Biochemist: The target is 4-hydroxybenzoyl-CoA thioesterase from Verrucomicrobiota: MSDGRYSFEYQRRVEFHETDLAGIVHFSNFYRYMETAEHEFMRSLGHAIHQQKDEAEIGWPRVSAHCDFRKPAHNGDILTIRVSIEEIRTRSVRYGFSFYLDSTEPPIASGGVAVVCVKFENGGITAIPIPAQIRADLEAAQASAKLVIDK

The starting minibinder is: DDDDVLFRVRIDVADDGREIVVTAEPNPGYAFSFDEDKAAFEAVAALFAGDDESADIERLGDNVFVLRLTRN

Computed backbone of the complex, before any changes:
């Protein structure tokens, strides 16, 4: 597990359509879970992430992602997803994600996503420094991260 | 611990934003099937593509796939 700290916790139920014939979650859905958890985290800080660039001045396109898979999740399972802030750069953020079926046990999967702060203009995108208020909120969330105590 | 990882998947967007490289790294004894996992890789690519982009997937090796984005 990344250094055992997290800034945000999000829960969701695995839905039938997210699983294969054996009832096991297709690995691709963990990337969707990471996307949703990132959005819920930003919303908890008061910052919406818009999917349509015409509706928002700032976006956070993903430039990389990874996930390590240790145990399967099944249809109907409740996933607890813990979000950590691994690194805040001038124009980008790296988030970590840990997935739990039982938060007293080791995670069943863990991964990360790198995003870049951009401005939408004239049908294109431009990387920009993270706006001061958003940066301050991210830094505060990182500084107040909770420690996972029971492994 | 890396010893209990069954497999790892990484996604990187190329510098020009036109290619998504998906790399799968199974542990010994775990196997991917391209035919069974193709839809999963396409679903992942959709998370990186824009609304009016589509991806054509190409297998470059046993565990490496490149998805090229095409504006519709």
């Amino acid at each position: 597990m990344s250094d055992g700290r997290y800034s945000f916790e999000y829960q969701r139920r695995v839905e039938f359509h997210e699983t294969d014939l054996a009832g096991i979650v297709h690995f691709s859905n963990f990337y969707r879970y990471m996307e949703t958890a990132e959005h819920e985290f930003m919303r908890s800080l008061g910052h919406a992430i818009h999917q349509q660039k015409d509706e928002a001045e700032i976006g956070w396109p993903r430039v990389s992602a990874h996930c390590d898979f240790r145990k399967p999740a099944h249809n109907g399972d409740i996933l607890t997803i813990r979000v950590s802030i691994e690194e805040i750069r001038t124009r980008s953020v790296r988030y970590g994600f840990s997935f739990y079926l039982d938060s007293t046990e080791p995670p069943i999967a863990s991964g990360g996503v790198a995003v870049v702060c951009v401005k939408f203009e004239n049908g294109g995108i431009t990387a920009i420094p993270i706006p001061a208020q958003i940066r301050a909120d991210l830094e505060a969330a990182q500084a107040s991260a909770k420690l996972v105590i029971d492994k | 611990d890396d010893d209990d990882v069954l497999f790892r998947v990484r996604i990187d967007v190329a510098d020009d934003g036109r290619e998504i490289v998906v790399t799968a790294e199974p542990n010994p004894g775990y196997a991917f099937s391209f035919d069974e996992d193709k839809a999963a890789f396409e679903a992942v690519a959709a998370l990186f593509a824009g609304d009016d982009e589509s991806a054509d997937i190409e297998r470059l090796g046993d565990n490496v796939f490149v998805l090229r984005l095409t504006r519709n």

Structural biologist: All structures and binding effects here are computed predictions, not measurements.

Biochemist: What happens with D to E at binder position 1, in a loop, and I to M at 11, in the first strand?

Structural biologist: The pair is expected to hurt. Methionine keeps the backbone hydrogen bond to the target's A65 but loses isoleucine's packing against A65 and Y31, perhaps because a flexible, unbranched chain fits less snugly. Position 1 also loses its faint contact with target R70.

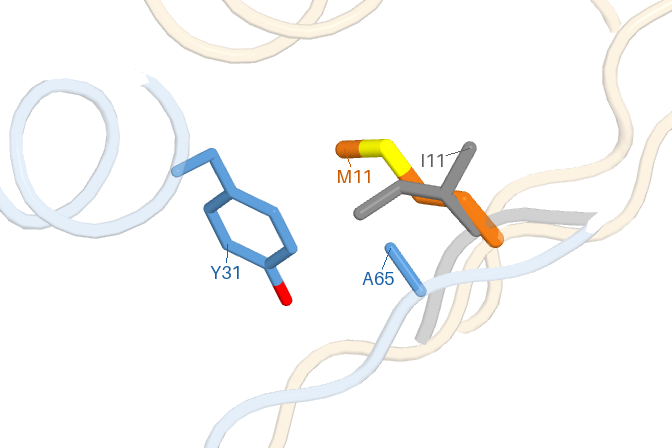
I to M at 11 beside target Y31 and A65, with the old side chain gray, the new orange and target residues blue. Throughout, dashed lines are the polar contacts of just the one model drawn; the text counts only contacts that most of the models share.

Biochemist: And F to W at strand position 7, with F to L at 41 in the first helix?

Structural biologist: This variant underperforms in silico, and its placement is uncertain. Both phenylalanines lie against target F27 in the baseline, and F7 also meets F69. Tryptophan may crowd this aromatic patch, or leucine may cover it poorly.

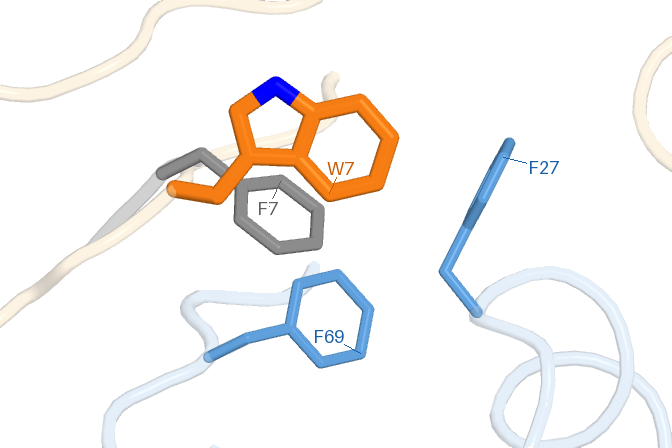
F to W at 7, with target F27 and F69.

Biochemist: What about L to I at 47, in that helix?

Structural biologist: It is predicted to bind more tightly and becomes the baseline. The contacts don't explain why: isoleucine still rests against target Y31 and R32, while a hydrogen bond to R62 and some packing elsewhere disappear.

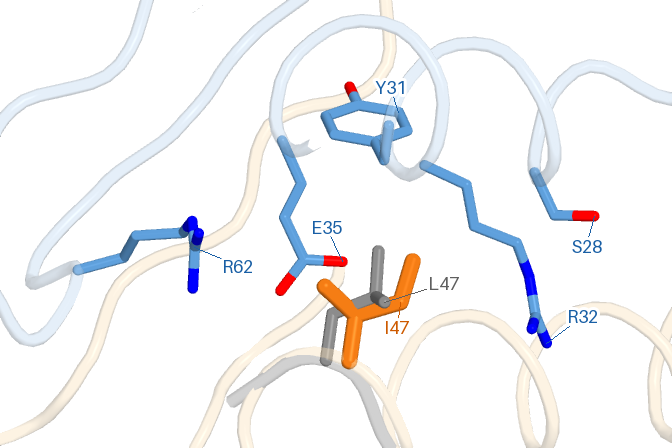
L to I at 47, with target S28, Y31, R32, E35 and R62.

Biochemist: How does I to V at 11 fare?

Structural biologist: It performs about the same in silico, so I11 stays. Valine preserves the contact with target Y31 and the backbone bond to A65, suggesting that a smaller branched hydrophobic residue suffices.

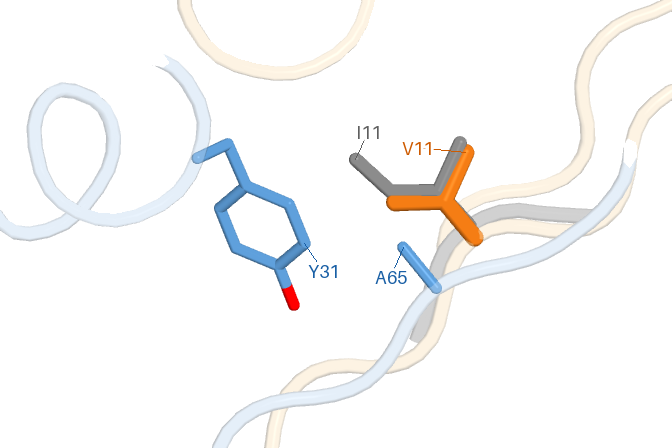
I to V at 11, with target Y31 and A65.

Biochemist: Take D to E at loop position 2, with R to Q at strand position 8.

Structural biologist: Predicted binding is weaker. Glutamine hydrogen-bonds to target D68 but cannot replace arginine's salt bridge, and binder D4 loses its own bridge to R70. These losses seem to outweigh any relief from position 2 no longer holding a negative charge near D68.

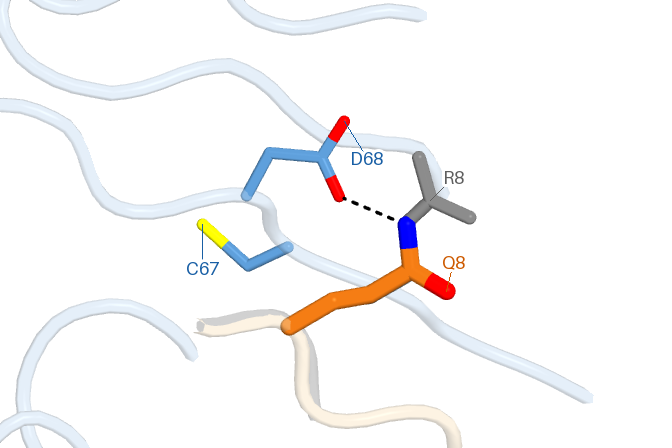
R to Q at 8, with target C67 and D68.

Biochemist: What of D to E at strand position 12, plus V to I at helix position 44?

Structural biologist: Together they are expected to help, and both carry forward. Position 12 only grazes target V63 and S64 either way, whereas the larger I44 settles against S28. Binder I47 also reaches E35 and regains the R62 bond, and F48 meets A65. A better-seated helix is plausible, though neither change is isolated.

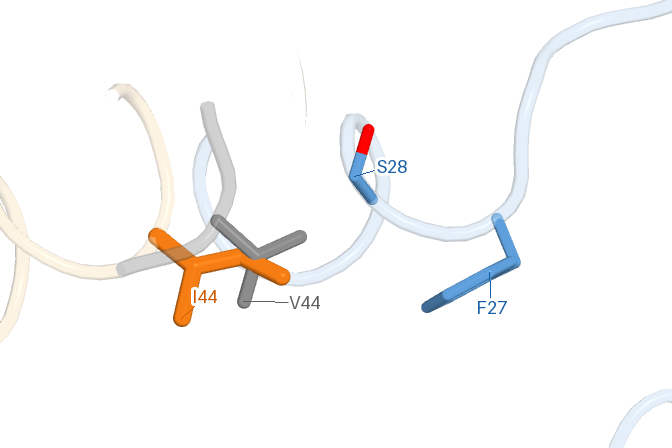
V to I at 44, with target F27 and S28.

Biochemist: Next, D to G at 1 and L to Y at strand position 6?

Structural biologist: The variant is predicted to bind far more weakly. Tyrosine keeps leucine's backbone bond to target F69 and contact with R70, adding packing against F69 and K71, while G1 hydrogen-bonds to R70. Binder F34 leaves target F27, but the contacts hardly explain so large a drop.

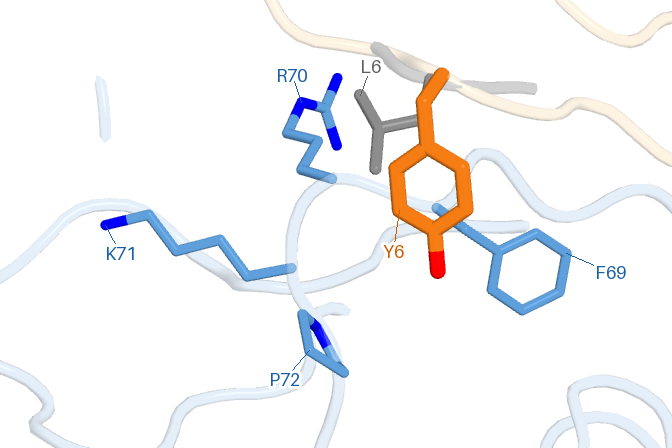
L to Y at 6, with target F69, R70, K71 and P72.

Biochemist: And R to W at 8, alone?

Structural biologist: That is expected to hurt. Tryptophan still lies against target D68, but the salt bridge is gone, which suggests that the positive charge matters.

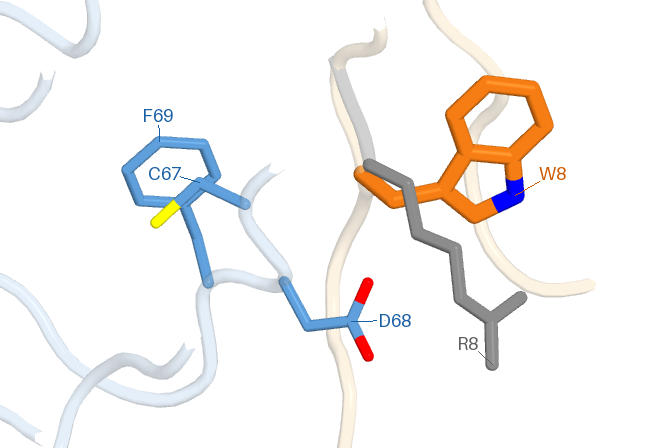
R to W at 8, with target C67, D68 and F69.

Biochemist: How about R to Y there?

Structural biologist: It underperforms badly in silico. Tyrosine touches target H66 as well as D68, but again offers no charge. Binder F34, I47 and F48 each lose a contact too, which may explain the steeper fall.

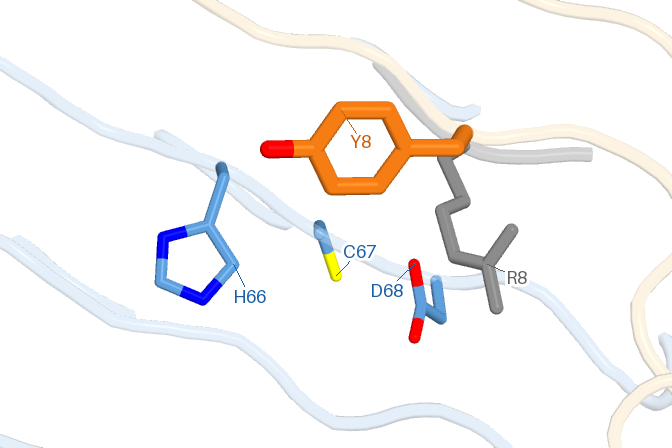
R to Y at 8, with target H66, C67 and D68.

Biochemist: What follows from R to Y at strand position 10, with I to S at 11?

Structural biologist: Much weaker binding is predicted. Y10 leans on target H66, which arginine only brushes. Serine adds a hydrogen bond to the A65 backbone but abandons Y31, so a small polar group probably substitutes poorly for hydrophobic packing. The helix also loses contacts with target R32 and A65 while gaining others.

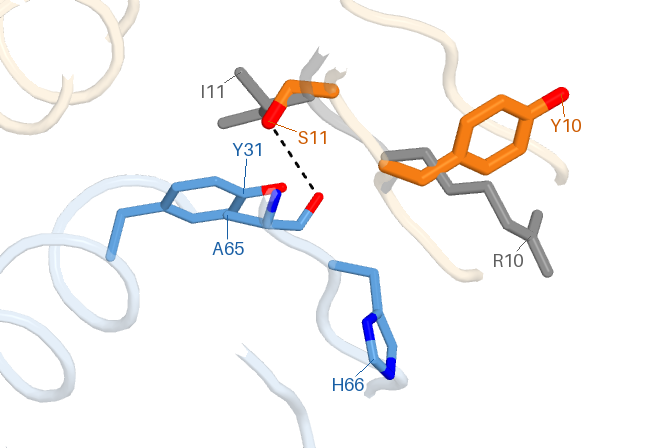
I to S at 11 and R to Y at 10, with target Y31, A65 and H66.

Biochemist: Consider F to L at 7 and V to A at 9, both in the strand.

Structural biologist: They are expected to hurt considerably. Leucine retains the contacts with target F27 and F69, but alanine no longer reaches F69, and binder F34 slips off F27. The backbone bonds survive, so the likely cost is underfilling the aromatic patch.

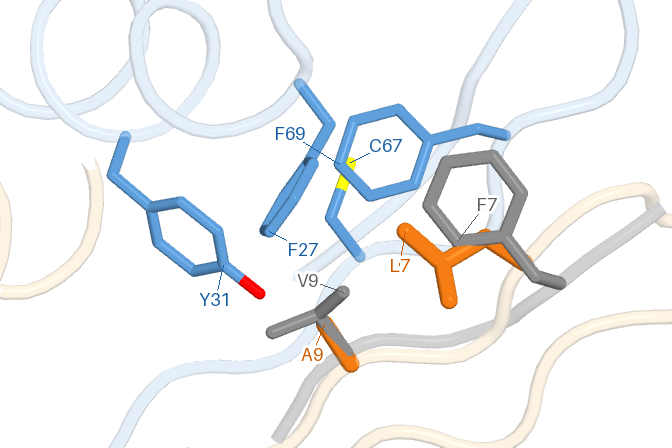
V to A at 9 and F to L at 7, with target F27, Y31, C67 and F69.

Biochemist: And L to K at 6, with I to V at 47?

Structural biologist: This combination outperforms the baseline in silico and replaces it. K6 keeps its partners, target F69 and R70, and V47 keeps Y31, R32, E35 and R62. Binder D2 no longer sits near the like-charged D68, which might help, but the contacts cannot assign credit.

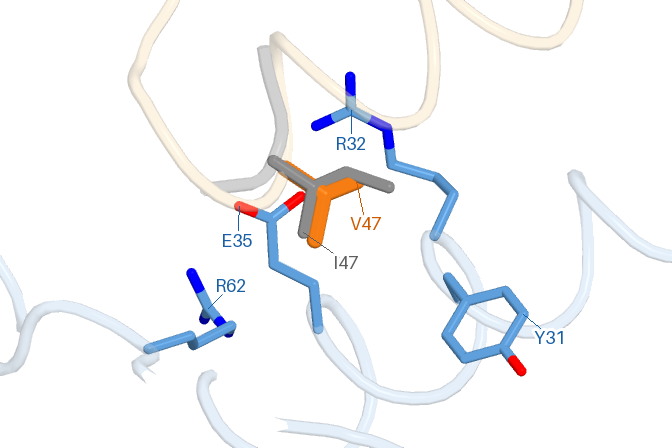
I to V at 47, with target Y31, R32, E35 and R62.

Biochemist: What do A to E at loop position 31 and A to N at helix position 43 do?

Structural biologist: Predicted binding is essentially unchanged, so neither is kept. Binder position 31 makes no lasting contact either way. Where alanine just skims target R32, asparagine hydrogen-bonds to S28, N29 and R32, perhaps only repaying the cost of displacing water.

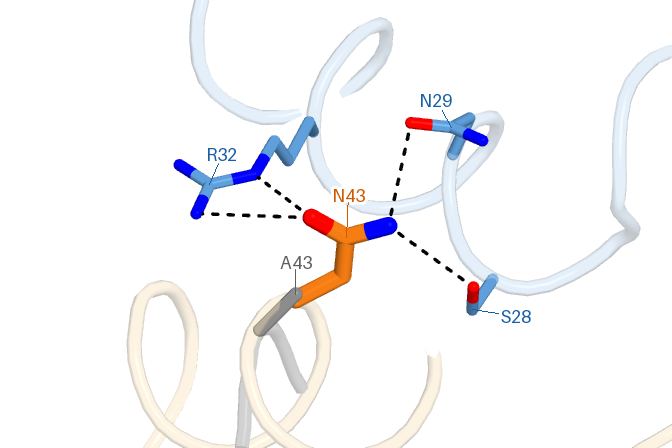
A to N at 43, with target S28, N29 and R32.

Biochemist: Suppose A to N at 43 comes with V to I at 47.

Structural biologist: That variant is predicted to bind more weakly. N43 forms the same hydrogen bonds, but isoleucine loses valine's contact with target E35 and bond to R62, and binder F48 leaves A65. Since N43 looks harmless in the previous pairing, the extra bulk at 47 is the likelier cause.

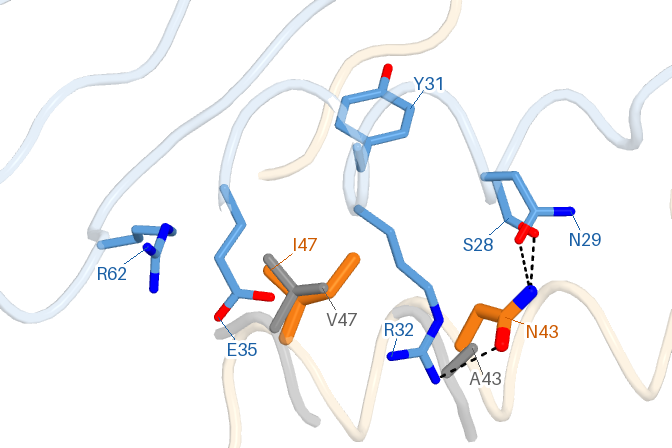
V to I at 47 and A to N at 43, with target S28, N29, Y31, R32, E35 and R62.

Biochemist: How about D to F at loop position 3, with V to S at strand position 13?

Structural biologist: The pair is expected to hurt greatly. F3 finds target R70 and P106, where aspartate has no stable partner. Serine keeps the backbone bond to V63 but loses valine's packing against it, possibly loosening that end of the strand.

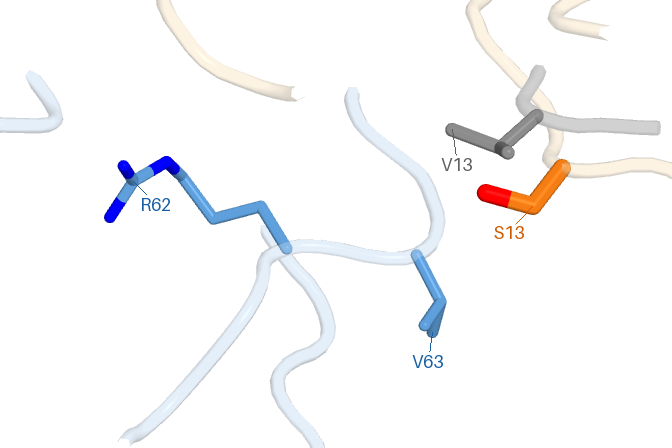
V to S at 13, with target R62 and V63.

Biochemist: And R to T at 10, with I to V at 11?

Structural biologist: In silico, it underperforms by a wide margin. V11 preserves isoleucine's contacts and T10 presses against target H66, while binder F34 loses F27 and F48 loses S64. Valine alone is neutral on an earlier baseline, so suspicion falls on replacing R10, although arginine's faint contacts don't reveal why.

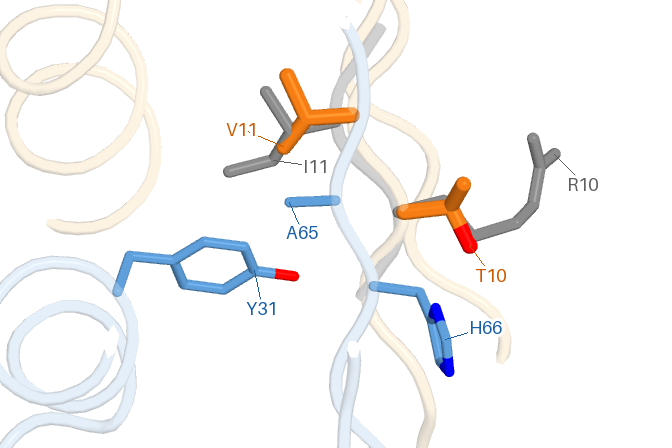
I to V at 11 and R to T at 10, with target Y31, A65 and H66.

Biochemist: What about D to E at 3, with F to E at helix position 48?

Structural biologist: Far weaker binding is predicted, with no reliable placement. In the baseline, D3 has no regular partner, whereas F48 covers target R62, S64 and A65. Swapping that broad nonpolar face for a charge probably removes an anchor.

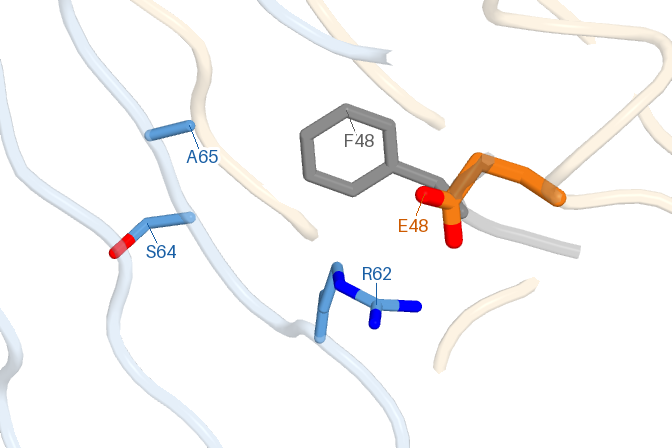
F to E at 48, overlaid on the earlier design's pose, with target R62, S64 and A65.

Biochemist: And R to F at 8, with F to L at 48?

Structural biologist: These are expected to hurt severely, and the binder's position is again uncertain. Phenylalanine cannot form a salt bridge with target D68, and leucine offers less surface to R62, S64 and A65. Either could contribute.

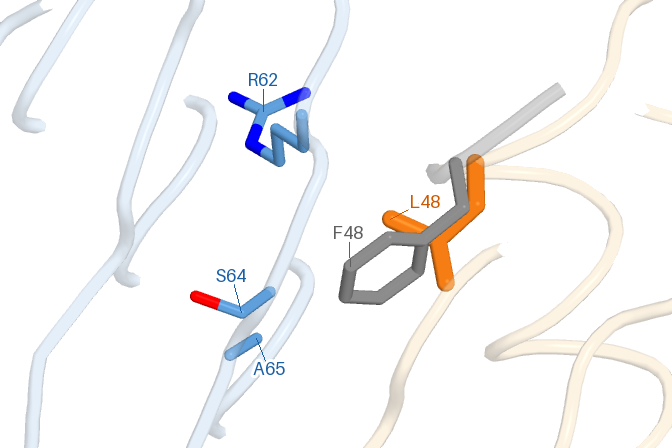
F to L at 48, with target R62, S64 and A65.

Biochemist: Which design comes out best?

Structural biologist: The one carrying K6, E12, I44 and V47, which has a confidently modelled interface and far outperforms the start in silico: DDDDVKFRVRIEVADDGREIVVTAEPNPGYAFSFDEDKAAFEAIAAVFAGDDESADIERLGDNVFVLRLTRN

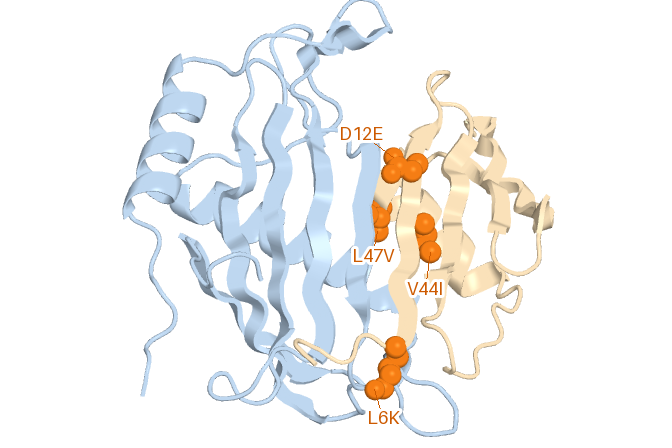
The final complex, with the target pale blue, the binder pale orange and changed side chains as orange spheres.

Biochemist: So what does this target want from a binder?

Structural biologist: The predictions favor a strand whose backbone pairs with target V63, A65, C67 and F69. Along it, binder F7 and V9 fill the aromatic patch of F27, Y31 and F69, isoleucine or valine at 11 meets Y31, and V13 meets V63. Arginine at 8 supplies the charge for target D68, lysine suits 6, and R10 seems worth retaining. On the helix, they favor I44 against target S28, a compact valine at 47 against Y31, R32 and E35, and F48 over R62, S64 and A65.

They argue against removing the charge at 8, and, less directly because the changes come paired, against shrinking the hydrophobic anchors, making them polar, or placing bulkier rings at 6 or 7. Extra contacts or hydrogen bonds alone do not guarantee tighter predicted binding.